Side-chain changes in a minibinder against Globin-1 subunit beta

The starting design was a 63-residue minibinder that laid two helices against Globin-1 subunit beta from the ark clams (Arcidae). All structures and outcomes here were computed, and none was measured in an experiment.

Target sequence: MSTVAELANAVVSNADQKDLLRLSWGVLSVDMEGTGLMLMANLFKTSSAARTKFARLGDVSAGKDNSKLRGHSITLMYALQNFIDALDNVDRLKCVVEKFAVNHINRQISADEFGEIVGPLRQTLKARMGSYFDEDTVSAWASLVAVVQAAL

Starting design: MTITQKILQNIYEHFDENEENGNLILKIMLKHRFLTREEGEEVYRRYAGMDEELREMLEEHLK

In silico complex, binder last:
Amino acid sequence: MSTVAELANAVVSNADQKDLLRLSWGVLSVDMEGTGLMLMANLFKTSSAARTKFARLGDVSAGKDNSKLRGHSITLMYALQNFIDALDNVDRLKCVVEKFAVNHINRQISADEFGEIVGPLRQTLKARMGSYFDEDTVSAWASLVAVVQAAL
Amino acid sequence: MTITQKILQNIYEHFDENEENGNLILKIMLKHRFLTREEGEEVYRRYAGMDEELREMLEEHLK
């Protein structure tokens, strides 16, 4: 069973994955709010657990017209930005991941439930990167998601 | 083949299908200094889809 520190070190030590993460994030972050809403919409298509947990925020199908969903989507995207900005420092990555995890533990989101975001991330990456989409990029994001899962 | 060379090959082969994303990807590669000097020179010579901003960034990179 891998610790947060071990998985964070694996990401920080993998130059190819870091390049893929930084490259793909550069594309995704052109439109932080739009991409975040797309990611959440894709998650709601595939995760009944997410739909149930976010139903308390109102109509999750309303997208940008649901201001609480917009707020969460933006917050998620800036959390991802923090992870990307920490890719050169294991201790920093661990710290930002653990802080993020505390907020999600308080909302009782399990490691397995958070891991459900990888499929929606793949679909979001396909939409934004088009012909430059590559499954190695998804693997890189899955590795970063695994660090978060270890903290939950 | 390195991840960088794989990406560059994709850009050269598909630039007319998605010039906007090709330009964006190259700008990101320059910002993070993914490209060797030789790779930058090759992009400058070969990439027909280059917009003005990318051209300026490459010229600065190659100084």

On the binder's first helix, Ile3 and Ile7 covered target Asp16, Leu20 and Leu23, while Lys6 formed salt bridges with target Asp134 and Asp136. On the second, Leu24, Ile25 and Ile28 lay along a nonpolar strip made of target Leu23, Gly26, Val27 and Val30. Both helices and the loop between them gathered around target Tyr132.

1. Ile25Met + Phe34Met was predicted to strengthen binding greatly and became the running best. Met25 kept isoleucine's contacts with target Leu23 and Tyr132 and also reached target Met129, plausibly because its chain is longer and more flexible. In a binder loop, Met34 met target Asp19 as phenylalanine had. Binder His14 gained a backbone hydrogen bond to target Tyr132. Neither change was tested alone.

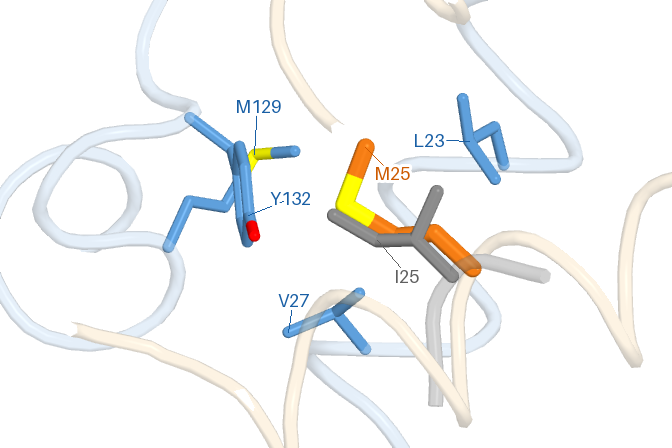
Ile25Met, with the old side chain gray, the new one orange, and target Leu23, Val27, Met129 and Tyr132 blue. In every panel, a dashed line is a polar contact in that particular model; a bond that most other predictions lack is treated as absent in the text.

2. Ile11Arg + Met25Gln ranked far lower than the running best. Both original side chains had rested against target Tyr132. The variant could not be placed reliably on the target, so its contacts were unknown, though burying charged and polar groups there may have been costly.

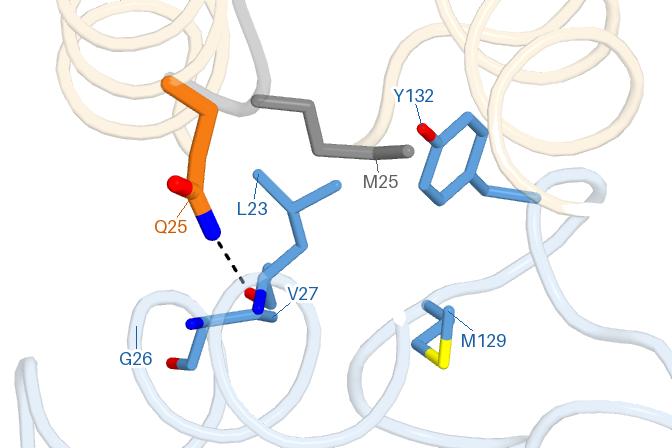
Met25Gln beside target Leu23, Val27, Met129 and Tyr132.

3. With Asn18Asp + Met34Leu, predicted binding was reduced. In the loop between the binder's helices, Asp18 hydrogen-bonded to the backbone of target Ser131, whereas asparagine had bonded to that of target Met129. Leu34 still touched target Asp19. These modest differences did not clearly explain the decline.

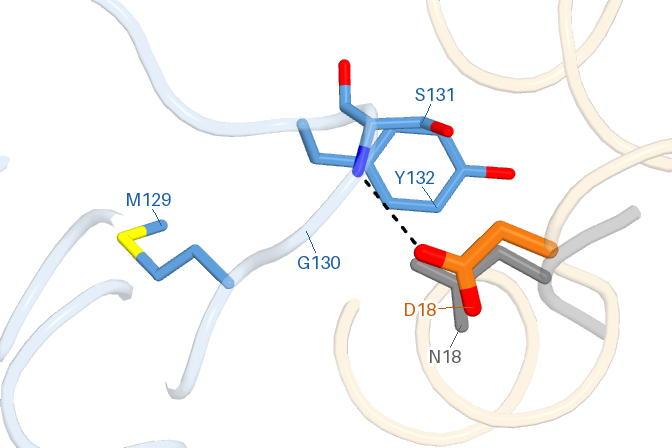
Asn18Asp near target Met129, Ser131 and Tyr132.

4. Glu17Ser + Gly22Ile made the modelled interaction much weaker. Position 17 lost its glancing contact with target Ser131, and Ile22, like glycine, only grazed target Tyr132. The binder shifted, perhaps to accommodate the added bulk, and its His14 lost hold of target Ser131 and Tyr132.

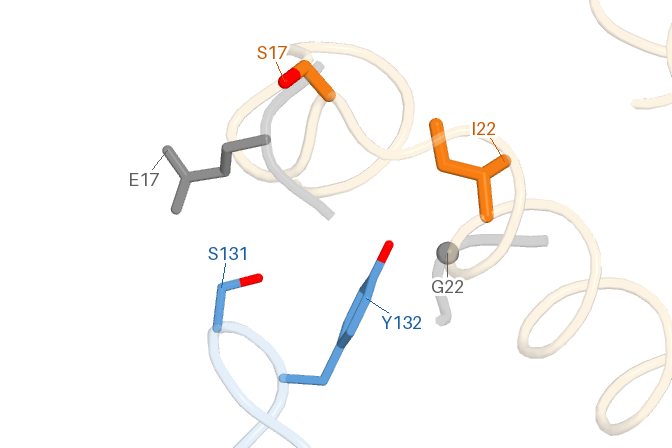
Glu17Ser + Gly22Ile with target Ser131 and Tyr132.

5. Asn18Tyr + Met25Tyr was predicted to weaken binding sharply. Tyr18 touched target Ser131 but gave up asparagine's hydrogen bonds, and Tyr25 exchanged target Met129 for Val27. Binder His14 also came away from target Tyr132, suggesting that the large rings disturbed the surrounding fit.

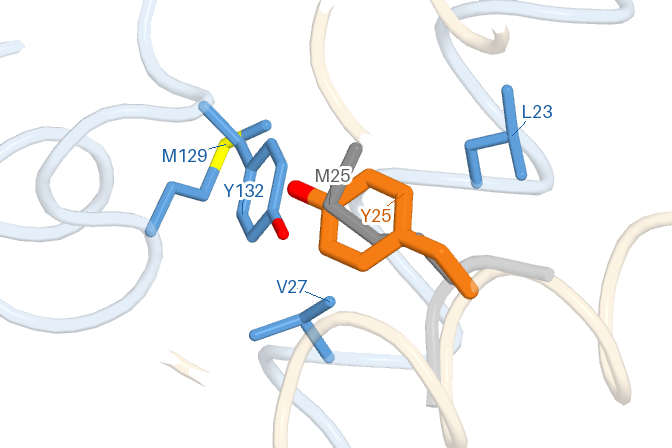
Met25Tyr among target Leu23, Val27, Met129 and Tyr132.

6. Ile11His + Met25Trp ranked far lower. His11 added a hydrogen bond to target Tyr132, and Trp25 added target Val27 to methionine's contacts. However, binder Asn10 and His14 both lost target Tyr132, so the local gains may have come at their neighbours' expense.

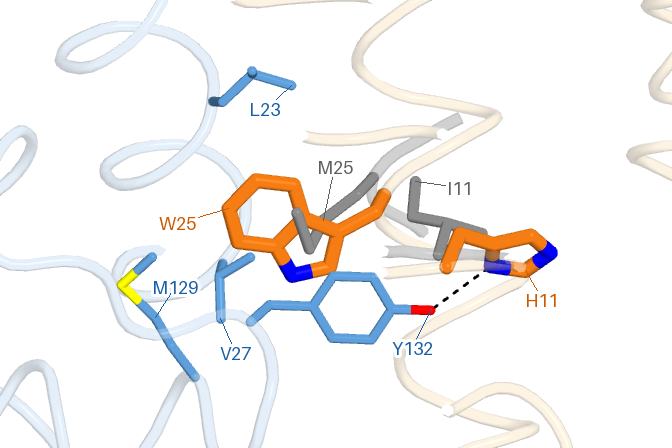
Ile11His + Met25Trp with target Leu23, Val27, Met129 and Tyr132.

7. Thr4Ile + Asn21Leu improved predicted binding, and both changes were carried into the running best. On the first helix, Ile4 settled against target Asp19, which threonine had only brushed. On the second, Leu21 gave up a hydrogen bond to the backbone of target Arg128 but contacted target Val27 and Met129 as well as Tyr132. Leucine plausibly suited this nonpolar patch, although either change could have supplied the gain.

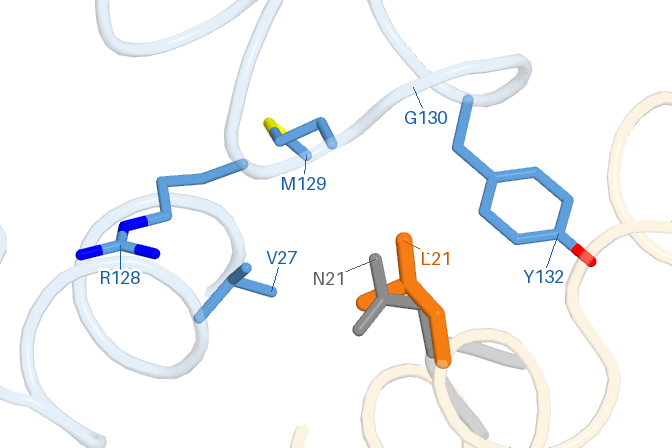
Asn21Leu beside target Val27, Arg128, Met129 and Tyr132.

8. After Ile4Lys + Leu21Ala, the modelled interaction was much weaker than in the new running best. Lys4 made no lasting contact, despite the opposite charge on target Asp19. Ala21 kept target Tyr132 but seemed too short to reach Val27 and Met129 beside it. Binder His14 and Glu17 also lost hydrogen bonds to the target.

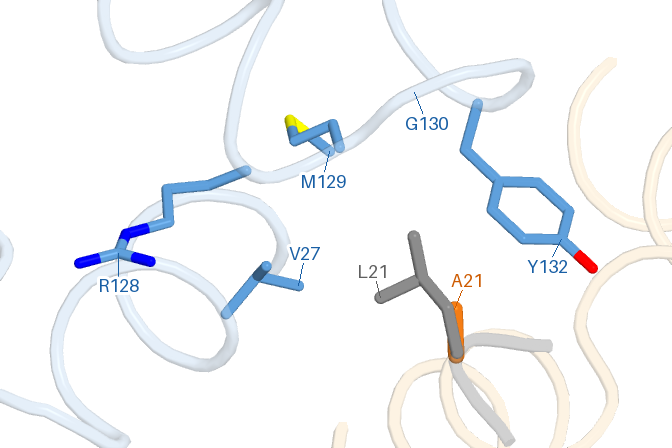
Leu21Ala near target Val27, Met129 and Tyr132.

9. His14Gln + Met25Glu greatly reduced predicted binding. Gln14 hydrogen-bonded to target Ser131 but lacked histidine's backbone bond to target Tyr132. Glu25 lost target Met129 and put a negative charge against target Leu23, where shedding its water was probably expensive.

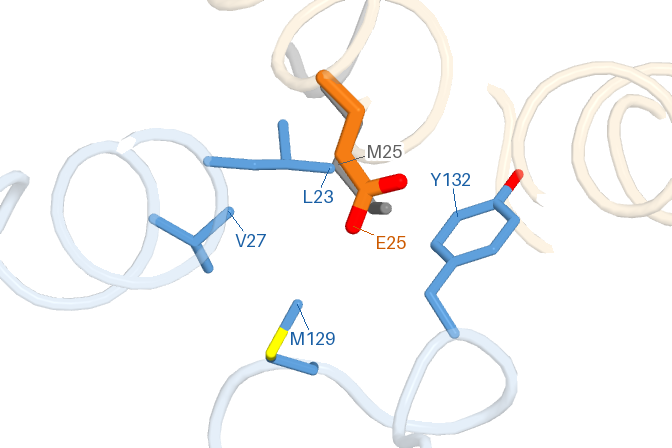
Met25Glu with target Leu23, Val27, Met129 and Tyr132.

10. Ile28Met + Met29Leu ranked lower. On the second helix, Ile28 had spanned target Leu23, Gly26 and Val27, whereas Met28 touched only the glycine. Leu29 preserved the contact with target Leu23, making the poorer coverage at position 28 the likelier cause.

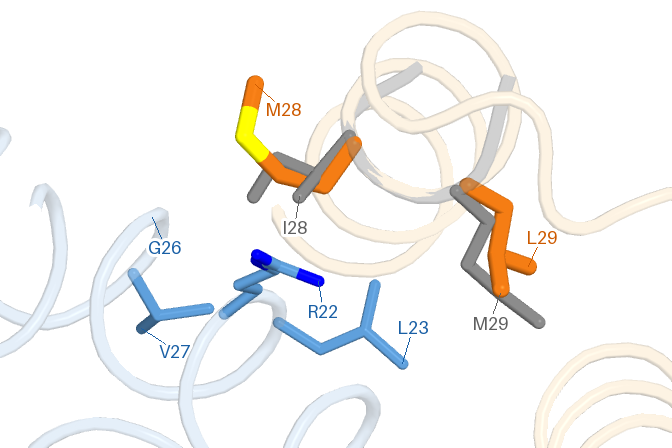
Ile28Met + Met29Leu beside target Arg22, Leu23, Gly26 and Val27.

11. Leu21Gln + Leu24Pro was predicted to weaken binding greatly. Both positions kept their partners, and Gln21 added a hydrogen bond to the backbone of target Arg128, but binder Lys6 lost its salt bridges. Proline lacks the backbone hydrogen that helices use for bonding and may have distorted the second helix. Glutamine also brought a polar group onto a nonpolar patch.

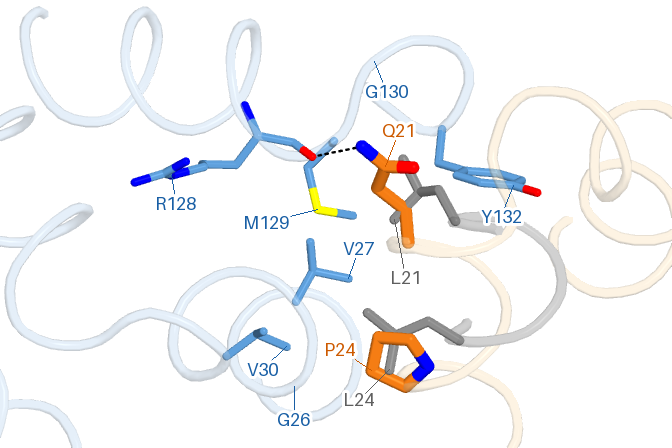
Leu21Gln + Leu24Pro with target Val27, Val30, Arg128, Met129 and Tyr132.

12. With Asn10Leu + Ile28Gly, the modelled interaction got weaker. Leu10 stayed against target Tyr132 but could not reproduce asparagine's hydrogen bond to the backbone of target Ser131. Gly28, having no side chain, scarcely reached the nonpolar strip, and binder His14 parted from target Tyr132.

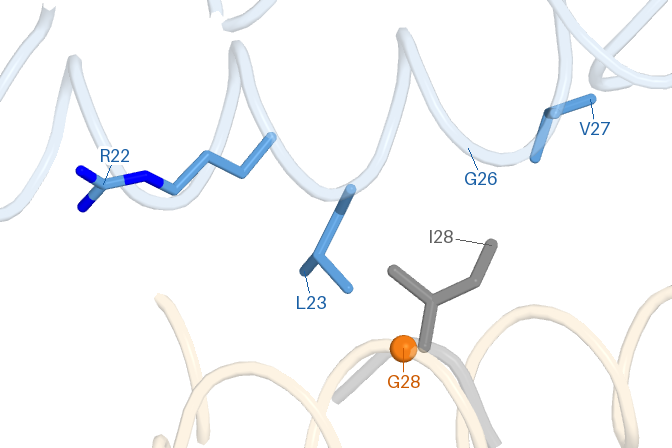
Ile28Gly near target Leu23, Gly26 and Val27.

13. His14Asn + Met25His left predicted binding essentially unchanged, so the running best was retained. Asn14 preserved histidine's contacts, including the backbone bond to target Tyr132. His25 kept all of methionine's partners and added target Val27, while binder Leu21 lost that valine and binder Glu17 lost its bond to target Ser131. Position 25 apparently tolerated a compact, somewhat polar ring in this pairing.

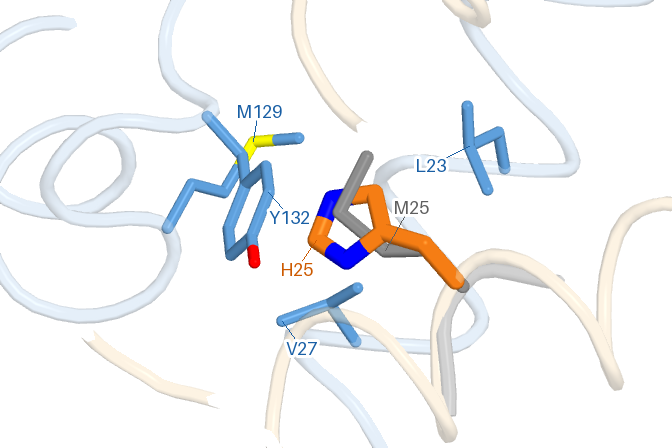
Met25His among target Leu23, Val27, Met129 and Tyr132.

14. Asn18Gly + Leu24Ile ranked far lower. Gly18 lost the backbone hydrogen bond to target Tyr132, while Ile24 still met target Val27 and Val30. Binder Ile3, Ile7 and Glu17 also lost contacts. A looser loop, or isoleucine's branching close to the helix backbone, might have altered how the helices sat.

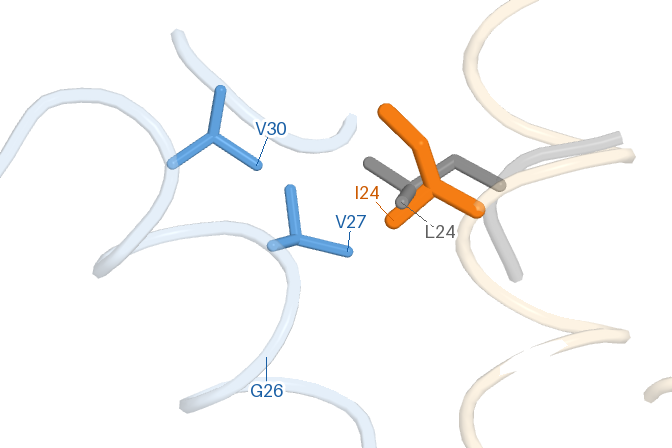
Leu24Ile beside target Gly26, Val27 and Val30.

15. For Leu21Tyr + Met25Phe, predicted binding was much reduced. Tyr21 bonded to the backbone of target Arg128 but left target Val27, and Phe25 traded target Leu23 for that valine. Binder His14 lost its contact with target Ser131 and its bond to target Tyr132. Large rings a helical turn apart may have crowded the site.

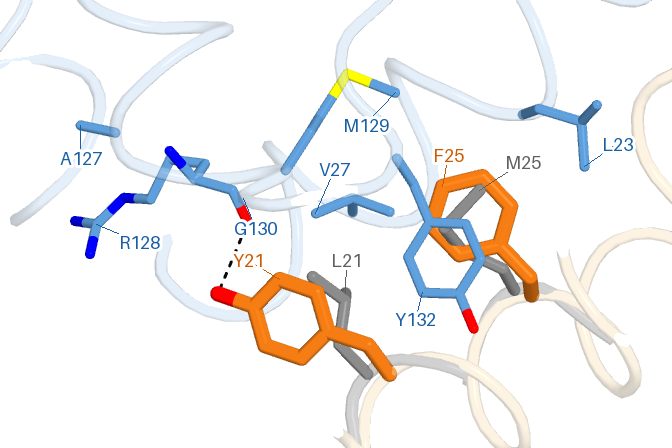
Leu21Tyr + Met25Phe with target Leu23, Val27, Arg128, Met129 and Tyr132.

16. His14Met + Met25Ala weakened the modelled interaction. Met14 retained only target Ser131, and Ala25 merely brushed target Leu23. Both positions thus let go of target Tyr132 in this round, and alanine probably left empty space beside target Met129.

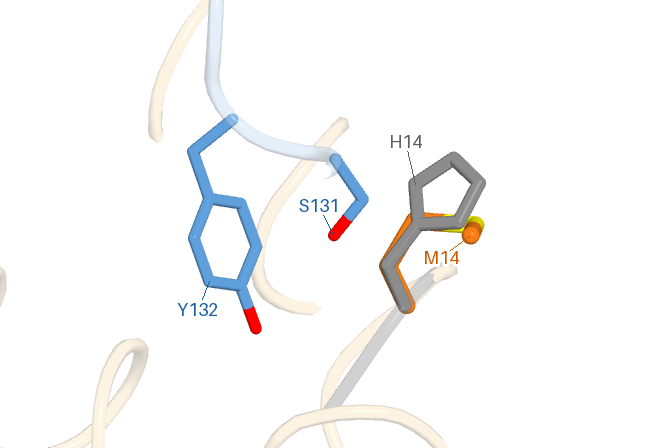
His14Met near target Ser131 and Tyr132.

17. Asn10Tyr + Ile28Val ranked lower. Tyr10 kept asparagine's contacts and added a hydrogen bond to target Ser131, but the shorter Val28 no longer reached target Val27. Binder Lys6 lost its salt bridges and binder Ile3 left target Asp136, losses that seemingly outweighed the new bond.

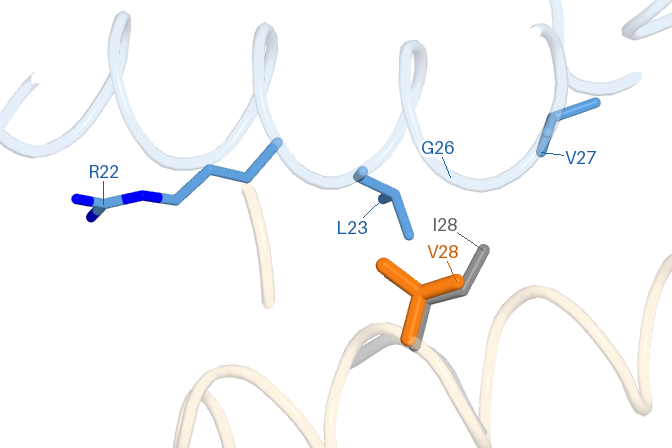
Ile28Val beside target Leu23, Gly26 and Val27.

The best design overall came from round 7 and carried Thr4Ile + Asn21Leu + Ile25Met + Phe34Met. It ranked far higher than the start, and its interface was predicted with confidence.

Final design: MTIIQKILQNIYEHFDENEELGNLMLKIMLKHRMLTREEGEEVYRRYAGMDEELREMLEEHLK

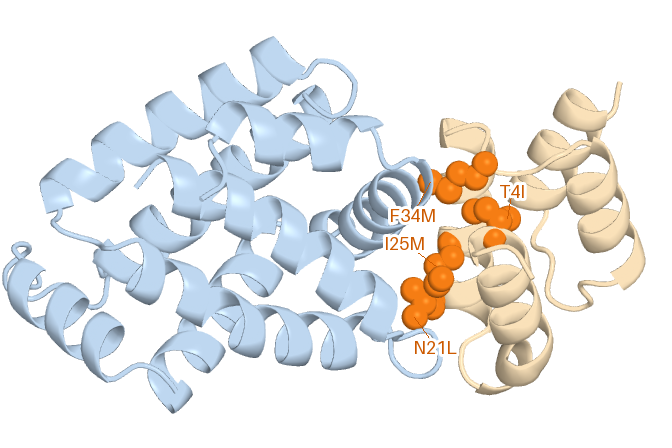
The final complex, with the target pale blue, the binder pale orange and side chains that differ from the start as orange spheres.

The predictions favored medium-sized nonpolar side chains on the binder's second helix: Leu21 and Met25 against target Met129 and Tyr132, Leu24 over target Val27 and Val30, and Ile28 across target Leu23, Gly26 and Val27. Histidine also appeared acceptable at position 25. Around target Ser131 and Tyr132, they favored polar residues at binder positions 10, 14, 17 and 18, with their hydrogen bonds intact. Binder Ile3, Ile4, Ile7 and Met34 extended the packing, and Lys6 supplied a positive charge for target Asp134 and Asp136.

Because changes came in pairs, the preference at any single position remained an inference. With that limit, the predictions argued against large aromatic rings or alanine at binder positions 21 and 25, glutamate or glutamine at 25, and reduced coverage at 28. They also disfavored added bulk at 22, glycine at 18 and proline within the second helix.